# Fitting a Helical Minibinder to Tyrosine-Bearing Loops

A loop surface poses a mixed chemical problem: its rings offer nonpolar area to cover, while its exposed backbone needs hydrogen-bond partners once water is displaced. The site here, on an amidohydrolase-related domain-containing protein from the Terrabacteria group, presented both.

Target sequence: MNMIDAHVHLRGPDLAPGTLEEGDRLGVKLFVCSTVVGMGYYPSFDKVSQSNDDLYAVMRRHPDRVAGYCYVNPRHGEAALEDFRRRIEDQRMIGLKLWVATLCDDPLVYPFIEQAIAYRAPILIHAWRKTVGQLPYESTAAHVANLARRYPEARIIMAHMAGQVESAVNLVEPYPNVYTDTSGSPIGGAEVSIAVSRLGAKRVIFGSDLYGACLASNIGKVLGAGLTTEQLDLVMAQNMESLLQGVSA

Starting minibinder, 69 residues: SDEVEDFLDDAMYALNDAVEAQDAEELARLLEEYTRRFREEFPDASAQERENFQEIVDHYRKNLQELLQ

Nothing was measured at the bench; all structures and effects on binding were computed. Each design was compared with the parent sequence, the best up to that point, and its substitutions were carried forward only if the prediction improved. Substituted residues always belong to the binder, and their contact partners to the target.

## The two contact helices and their scaffold

The first design changed Asn52 to Val in helix 3. The asparagine hydrogen-bonded to target Tyr42 and Arg75 and, through its backbone, to Tyr137. The predicted binding verdict was much worse. Valine merely rested against Arg75. Binder Asp6 gained a salt bridge to target Lys47, but this apparently could not repay the lost hydrogen bonds.

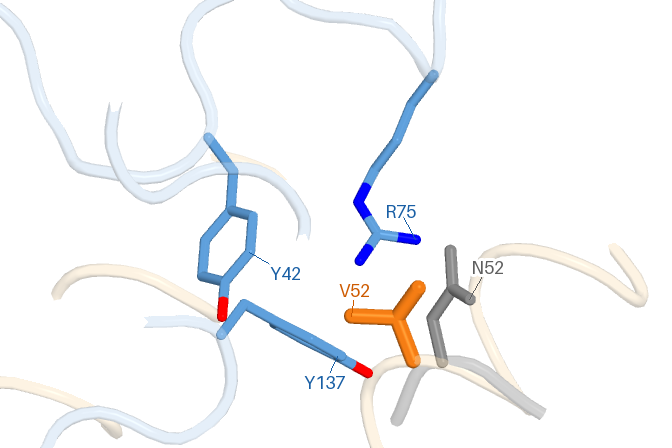
Asn52 to Val, with the old side chain gray, the new one orange, and target Tyr42, Arg75 and Tyr137 blue. Here and below, any dashes link polar atoms that lie close in one sampled model; some don't hold up in repeat predictions, and the text doesn't count them.

Next came Val19 to Thr in helix 1, where valine grazed target Val132 and Gly133. The variant was predicted to keep roughly the same affinity. Threonine still brushed Val132, and so marginal a contact probably made the added hydroxyl unimportant.

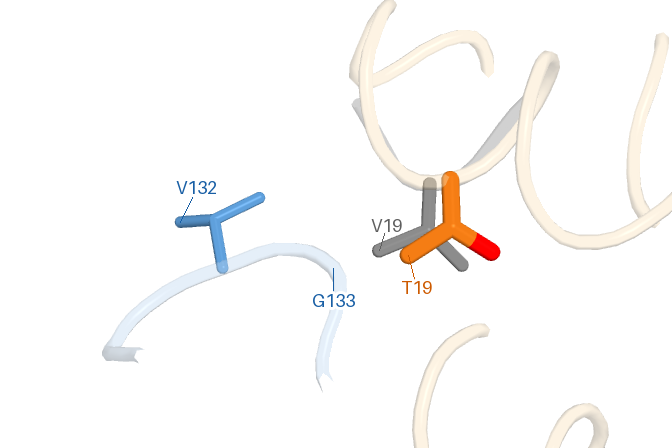
Val19 to Thr, beside target Val132 and Gly133.

Ile56 to Tyr enlarged a helix 3 side chain that lay against target Tyr137. Predicted affinity fell steeply, and the binder could not be placed reliably. The bulky ring may not have fitted the space that isoleucine occupied.

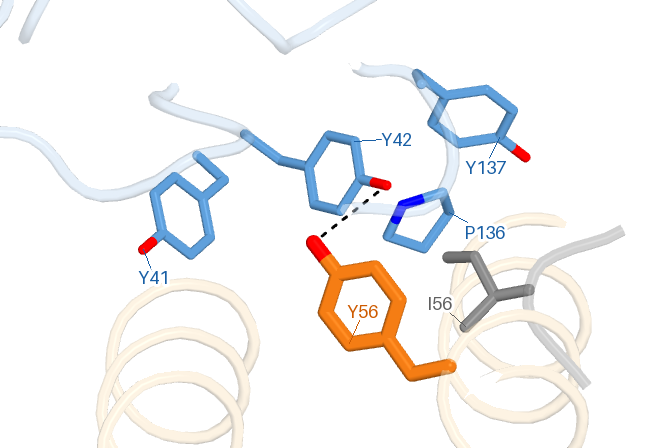
Ile56 to Tyr, with target Tyr41, Tyr42, Pro136 and Tyr137.

Glu32 to Val altered helix 2, at a position with no lasting target contact. Modelled binding worsened. Valine made no such contact either, so the interface offered no explanation, although its low helix propensity might have weakened the scaffold.

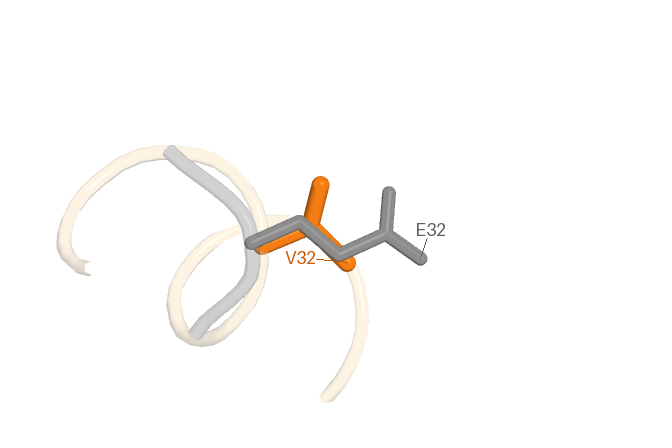
Glu32 to Val, with no target residue near enough to draw.

## Around the target's Tyr41 and Tyr42

Met12 to Lys and Tyr13 to Gln came together in helix 1. Methionine nestled against target Tyr41, Tyr42 and Pro136, and tyrosine against Gly40 and Tyr41. The variant was expected to lose much of its affinity, and no dependable binding geometry emerged. Burying lysine's charge among those rings was a plausible cause, though neither substitution was tested alone.

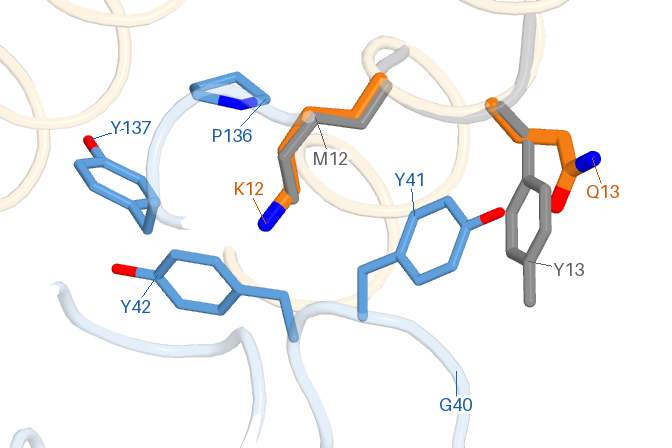
Met12 to Lys and Tyr13 to Gln, overlaid on the parent pose with target Gly40, Tyr41, Tyr42 and Pro136.

One turn earlier in the helix, Leu8 to Ile accompanied Asp9 to Asn. Leucine touched target Tyr42; aspartate lay against Gly40 and Tyr42 and hydrogen-bonded to the backbone of Tyr41 and Tyr42. Predicted affinity went up, and both substitutions entered the parent sequence. The old contacts survived, while Asn9 added a bond to the target backbone at Met39, and binder Tyr13 did so at Gly40. An amide can donate hydrogen bonds as well as accept them, which probably suited this loop better than a carboxylate, though isoleucine may also have contributed.

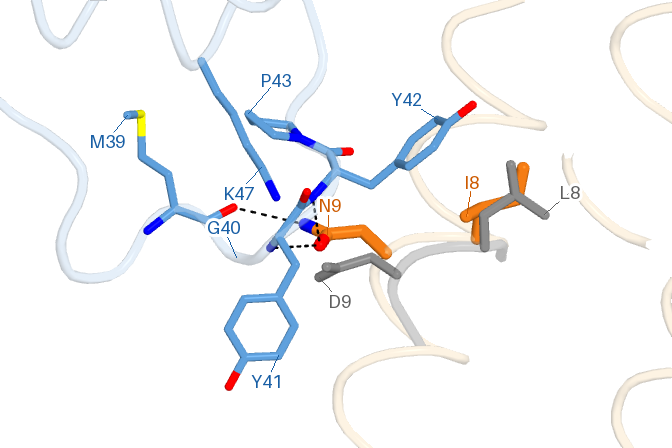
Leu8 to Ile and Asp9 to Asn, with target Met39, Gly40, Tyr41 and Tyr42.

In helix 3, Asn52 to Phe was paired with Tyr60 to Val. Asparagine now bonded only to target Tyr42, and tyrosine covered Pro136. The computed verdict was far weaker binding. Phenylalanine met Tyr42, Arg75 and Tyr137, but valine fell short of the target, and binder Glu5 and Asn9 lost their packing against Tyr42. Uncovering the proline, crowding helix 1, or both could have been responsible.

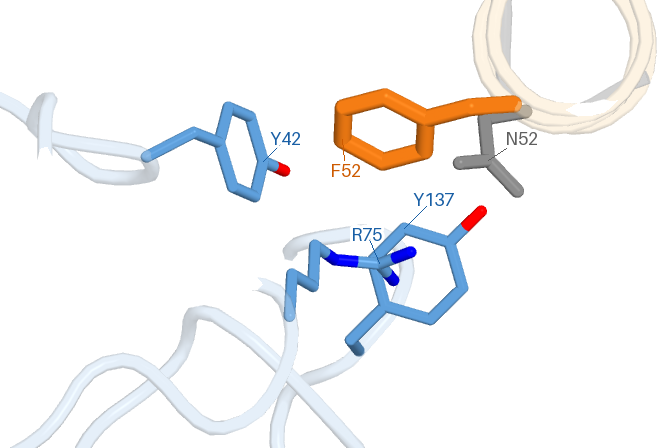
Asn52 to Phe, with target Tyr42, Arg75 and Tyr137.

## Along helix 1 and across to helix 3

Asp17 to Ala removed a helix 1 charge that had no persistent target partner. The variant gained predicted affinity and became the parent sequence. Alanine did not engage the target either, and binder Tyr13 and Ile56 lost contact with target Gly40 and Pro136, respectively. The contacts did not explain the gain; alanine may simply have steadied the helix.

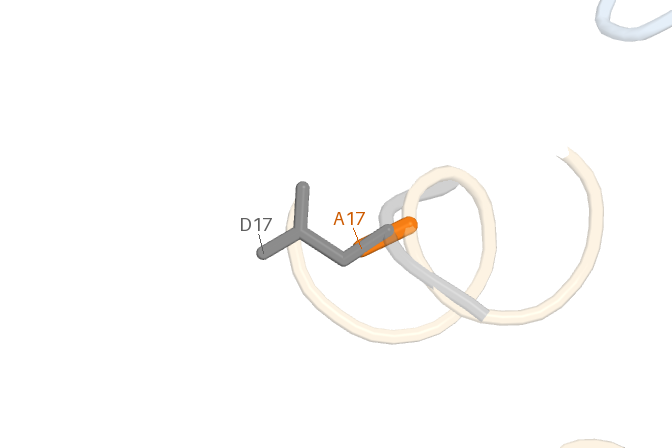
Asp17 to Ala, with no target residue within drawing range.

The next design combined Asp2 to Ala, Asn16 to Gln and Asn52 to Leu. Asp2 sat near the like charge of target Asp46, Asn16 touched Tyr41 and Leu135, and Asn52 bonded to Tyr42. Predicted affinity dropped sharply. Alanine removed the repulsion, glutamine touched Leu135 and bonded to the Gly133 backbone, and leucine met Tyr42 and Tyr137. However, binder Glu5 and Asn9 lost their respective bonds to target His76 and Met39, suggesting that the new side chains had shifted helix 1.

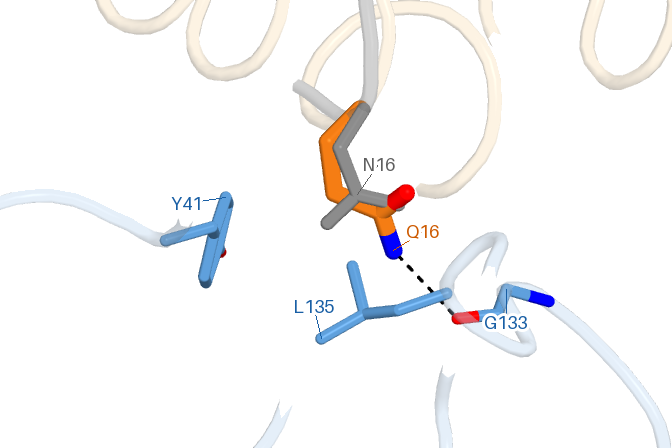
Asn16 to Gln, with target Tyr41, Gly133 and Leu135.

Glu5 to Leu was then tried with Asn9 to Asp. Glutamate lay against target Tyr42 and Ser44 and bonded to His76, while asparagine held the backbone of Met39, Tyr41 and Tyr42. Modelled binding worsened greatly. Leucine kept only the Tyr42 contact, and aspartate gave up the Met39 bond. Either polar loss could have mattered.

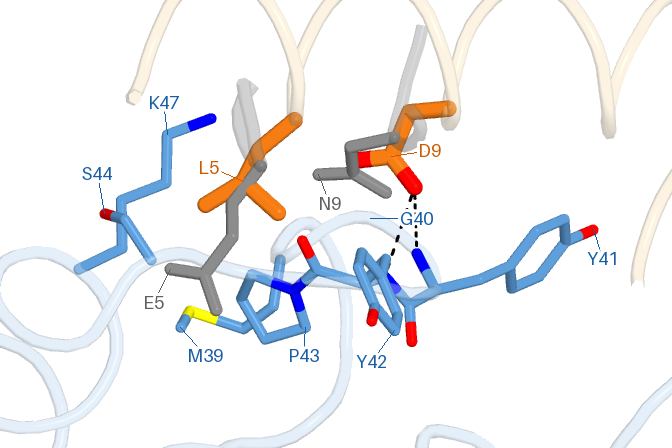
Glu5 to Leu and Asn9 to Asp, with target Met39, Tyr41, Tyr42 and Ser44.

Glu55 to Arg and Ile56 to Tyr changed neighbours that both met target Tyr137, the first by hydrogen bonding and the second by packing. The variant suffered a large predicted loss of affinity, and its position on the target was uncertain. Tyr56 had behaved similarly alone, so its bulk was the likelier cause, leaving arginine's effect unknown.

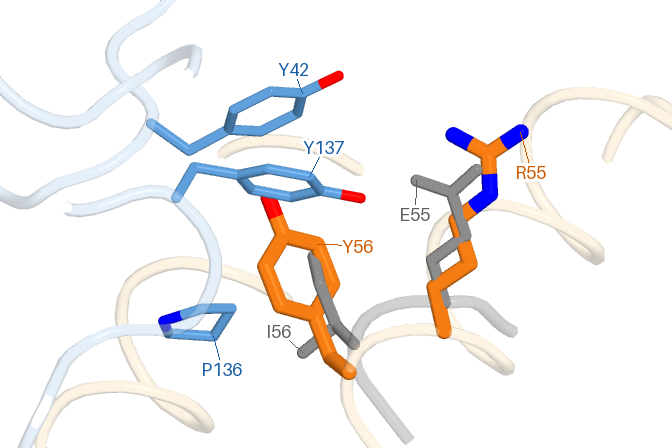
Glu55 to Arg and Ile56 to Tyr, with target Tyr42, Pro136 and Tyr137.

Back in helix 1, Asn16 to Leu joined Glu20 to Tyr. Asparagine touched target Tyr41 and Leu135, whereas glutamate had no regular partner. Predicted affinity went far down. Leucine settled against Gly133 and Leu135, and tyrosine against Val132 and Gly133. Meanwhile, binder Asn9 lost its bond to target Met39, and binder Asn52 switched its bond from Tyr42 to Tyr137. New packing on one loop may have drawn the binder out of register with the other.

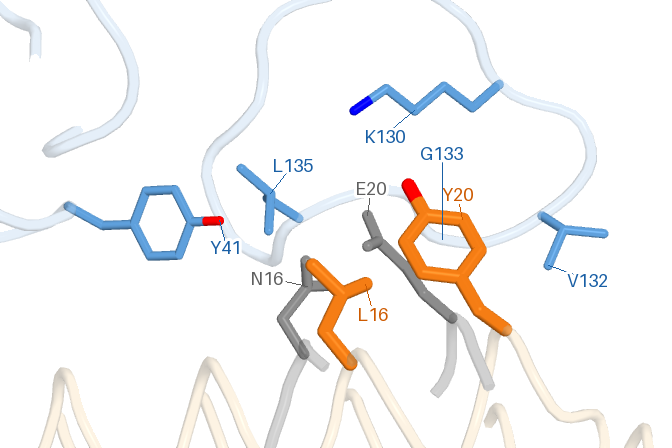
Asn16 to Leu and Glu20 to Tyr, with target Tyr41, Val132, Gly133 and Leu135.

## The tyrosine cluster and its polar rim

Asn52 to Val returned, now in a parent sequence whose asparagine bonded only to target Tyr42. The predicted verdict was roughly steady binding. Valine lay against Tyr42 and Tyr137, while binder Ile56 lost contact with Tyr42. Asparagine had less hydrogen bonding to surrender than in the starting design, so packing could plausibly compensate this time. The parent sequence stayed unchanged.

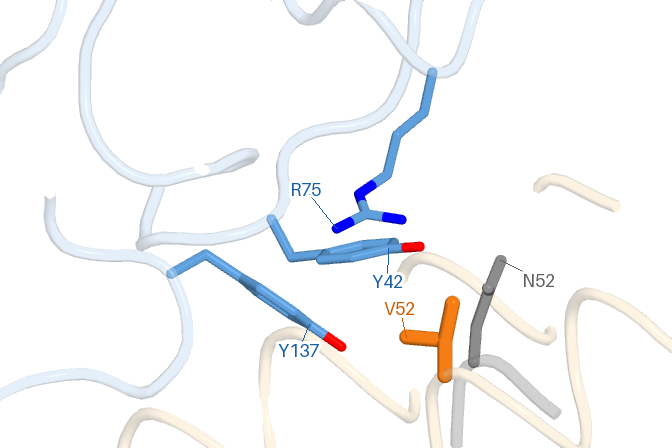
Asn52 to Val, beside target Tyr42, Arg75 and Tyr137.

Another design brought together Glu5 to Ser, Asn9 to Ile and Tyr13 to Leu. Glutamate touched target Tyr42, Ser44 and His76, asparagine bonded to the backbone of Met39, Tyr41 and Tyr42, and tyrosine skimmed Tyr41. The variant was computed to lose affinity heavily, with no trustworthy placement on the target. Isoleucine's side chain cannot form hydrogen bonds and serine may have been too short for His76, but the individual effects were not separable.

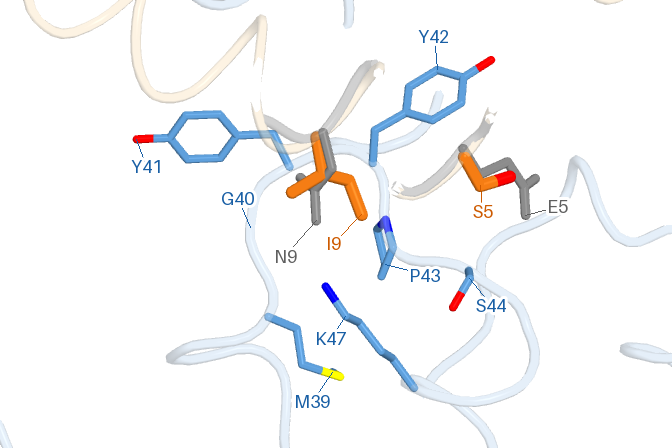
Glu5 to Ser and Asn9 to Ile, overlaid on the parent pose with target Met39, Tyr41, Tyr42 and Ser44.

Asp6 to Ser, Tyr13 to Gln and Asn52 to Val were tried next. Aspartate lightly touched target Ser44 and Lys47, tyrosine grazed Tyr41, and asparagine bonded to Tyr42. Predicted affinity rose, and all three were carried forward. Serine had no stable contact, glutamine fitted against Gly40 and Tyr41, and valine against Tyr42 and Tyr137. Binder Asp2 also no longer sat close to target Asp46. Since Val52 alone had been neutral in this parent sequence, the gain probably needed at least one companion, perhaps through glutamine's closer fit or eased repulsion.

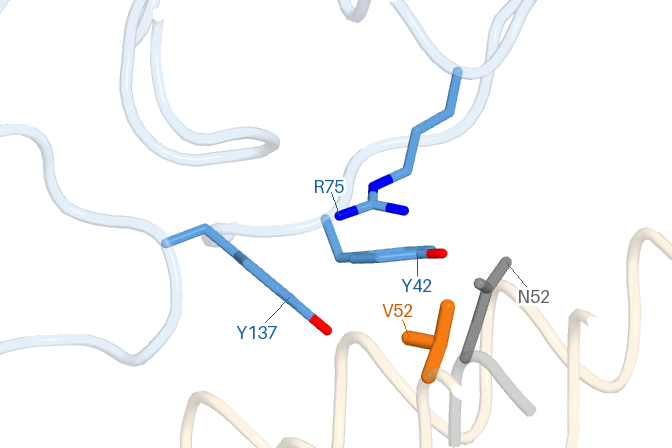
Asn52 to Val, among target Tyr42, Arg75 and Tyr137.

Met12 to Leu came with Asn16 to Trp. Methionine spanned target Tyr41, Tyr42 and Pro136; asparagine touched Tyr41 and Leu135 and now also hydrogen-bonded to Tyr41. The modelled verdict was much poorer binding. Leucine no longer reached Tyr42, and tryptophan, still against Leu135, exchanged Tyr41 for a bond to the Gly133 backbone. A looser hold on the tyrosine pair was the likely cost.

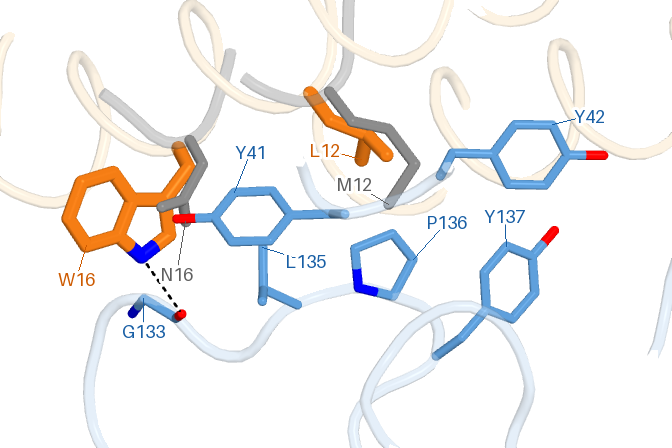
Met12 to Leu and Asn16 to Trp, with target Tyr41, Tyr42, Gly133, Leu135 and Pro136.

Glu5 to Asp shortened the acid that lay against target Tyr42 and Ser44 and bonded to His76. The variant was expected to keep about the same affinity and was not carried forward. Aspartate preserved those contacts, suggesting that the carboxylate mattered more than its reach. Binder Asp2 gained contacts with target Ser44 and Phe45 but again approached Asp46.

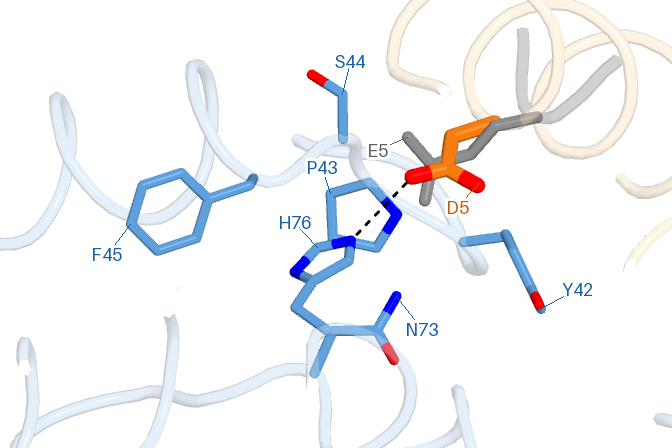
Glu5 to Asp, with target Tyr42, Ser44, Phe45 and His76.

## The whole interface

The best design overall carried Asp6 to Ser, Leu8 to Ile, Asp9 to Asn, Tyr13 to Gln, Asp17 to Ala and Asn52 to Val. It was predicted to bind far better than the starting design, through a confidently modelled interface.

Final sequence: SDEVESFINDAMQALNAAVEAQDAEELARLLEEYTRRFREEFPDASAQEREVFQEIVDHYRKNLQELLQ

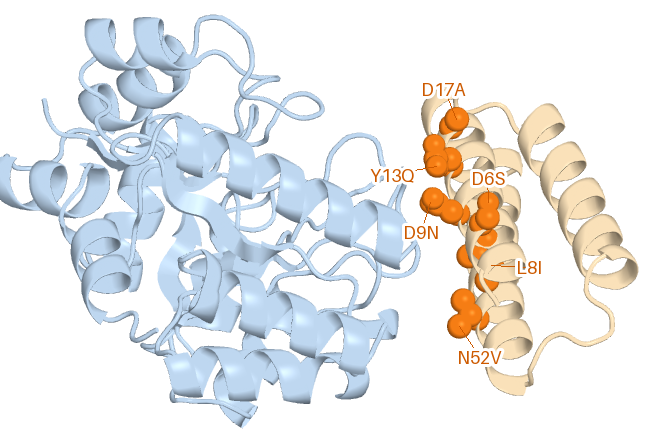
The final complex, with the target pale blue, the binder pale orange and the substituted side chains as orange spheres.

On binder helix 1, the predictions favored an acid at position 5 for target His76, and Asn9, alongside Ile8, for the exposed backbone from Met39 to Tyr42. Flexible, nonpolar Met12 bridged the target's Tyr41, Tyr42 and Pro136, while the amides of binder Gln13 and Asn16 flanked target Tyr41. Away from the contact surface, alanine was preferred to aspartate at position 17.

On helix 3, they favored compact side chains at positions 52 and 56 against target Tyr137, although Val52 was acceptable only after other substitutions. Binder Glu55 bonded to Tyr137, His59 bonded to the Gln134 backbone, and His59 and Tyr60 covered Pro136, but none of these three was varied alone.

The predictions argued against tyrosine at position 56 and valine at 32. Less certainly, because the substitutions came in groups, they discouraged a charge at 12, nonpolar residues at 5 and 9, extra bulk at 16 and 52, and a small residue at 60. Above all, they favored keeping helix 1 seated on the target's Tyr42 loop over adding contacts elsewhere.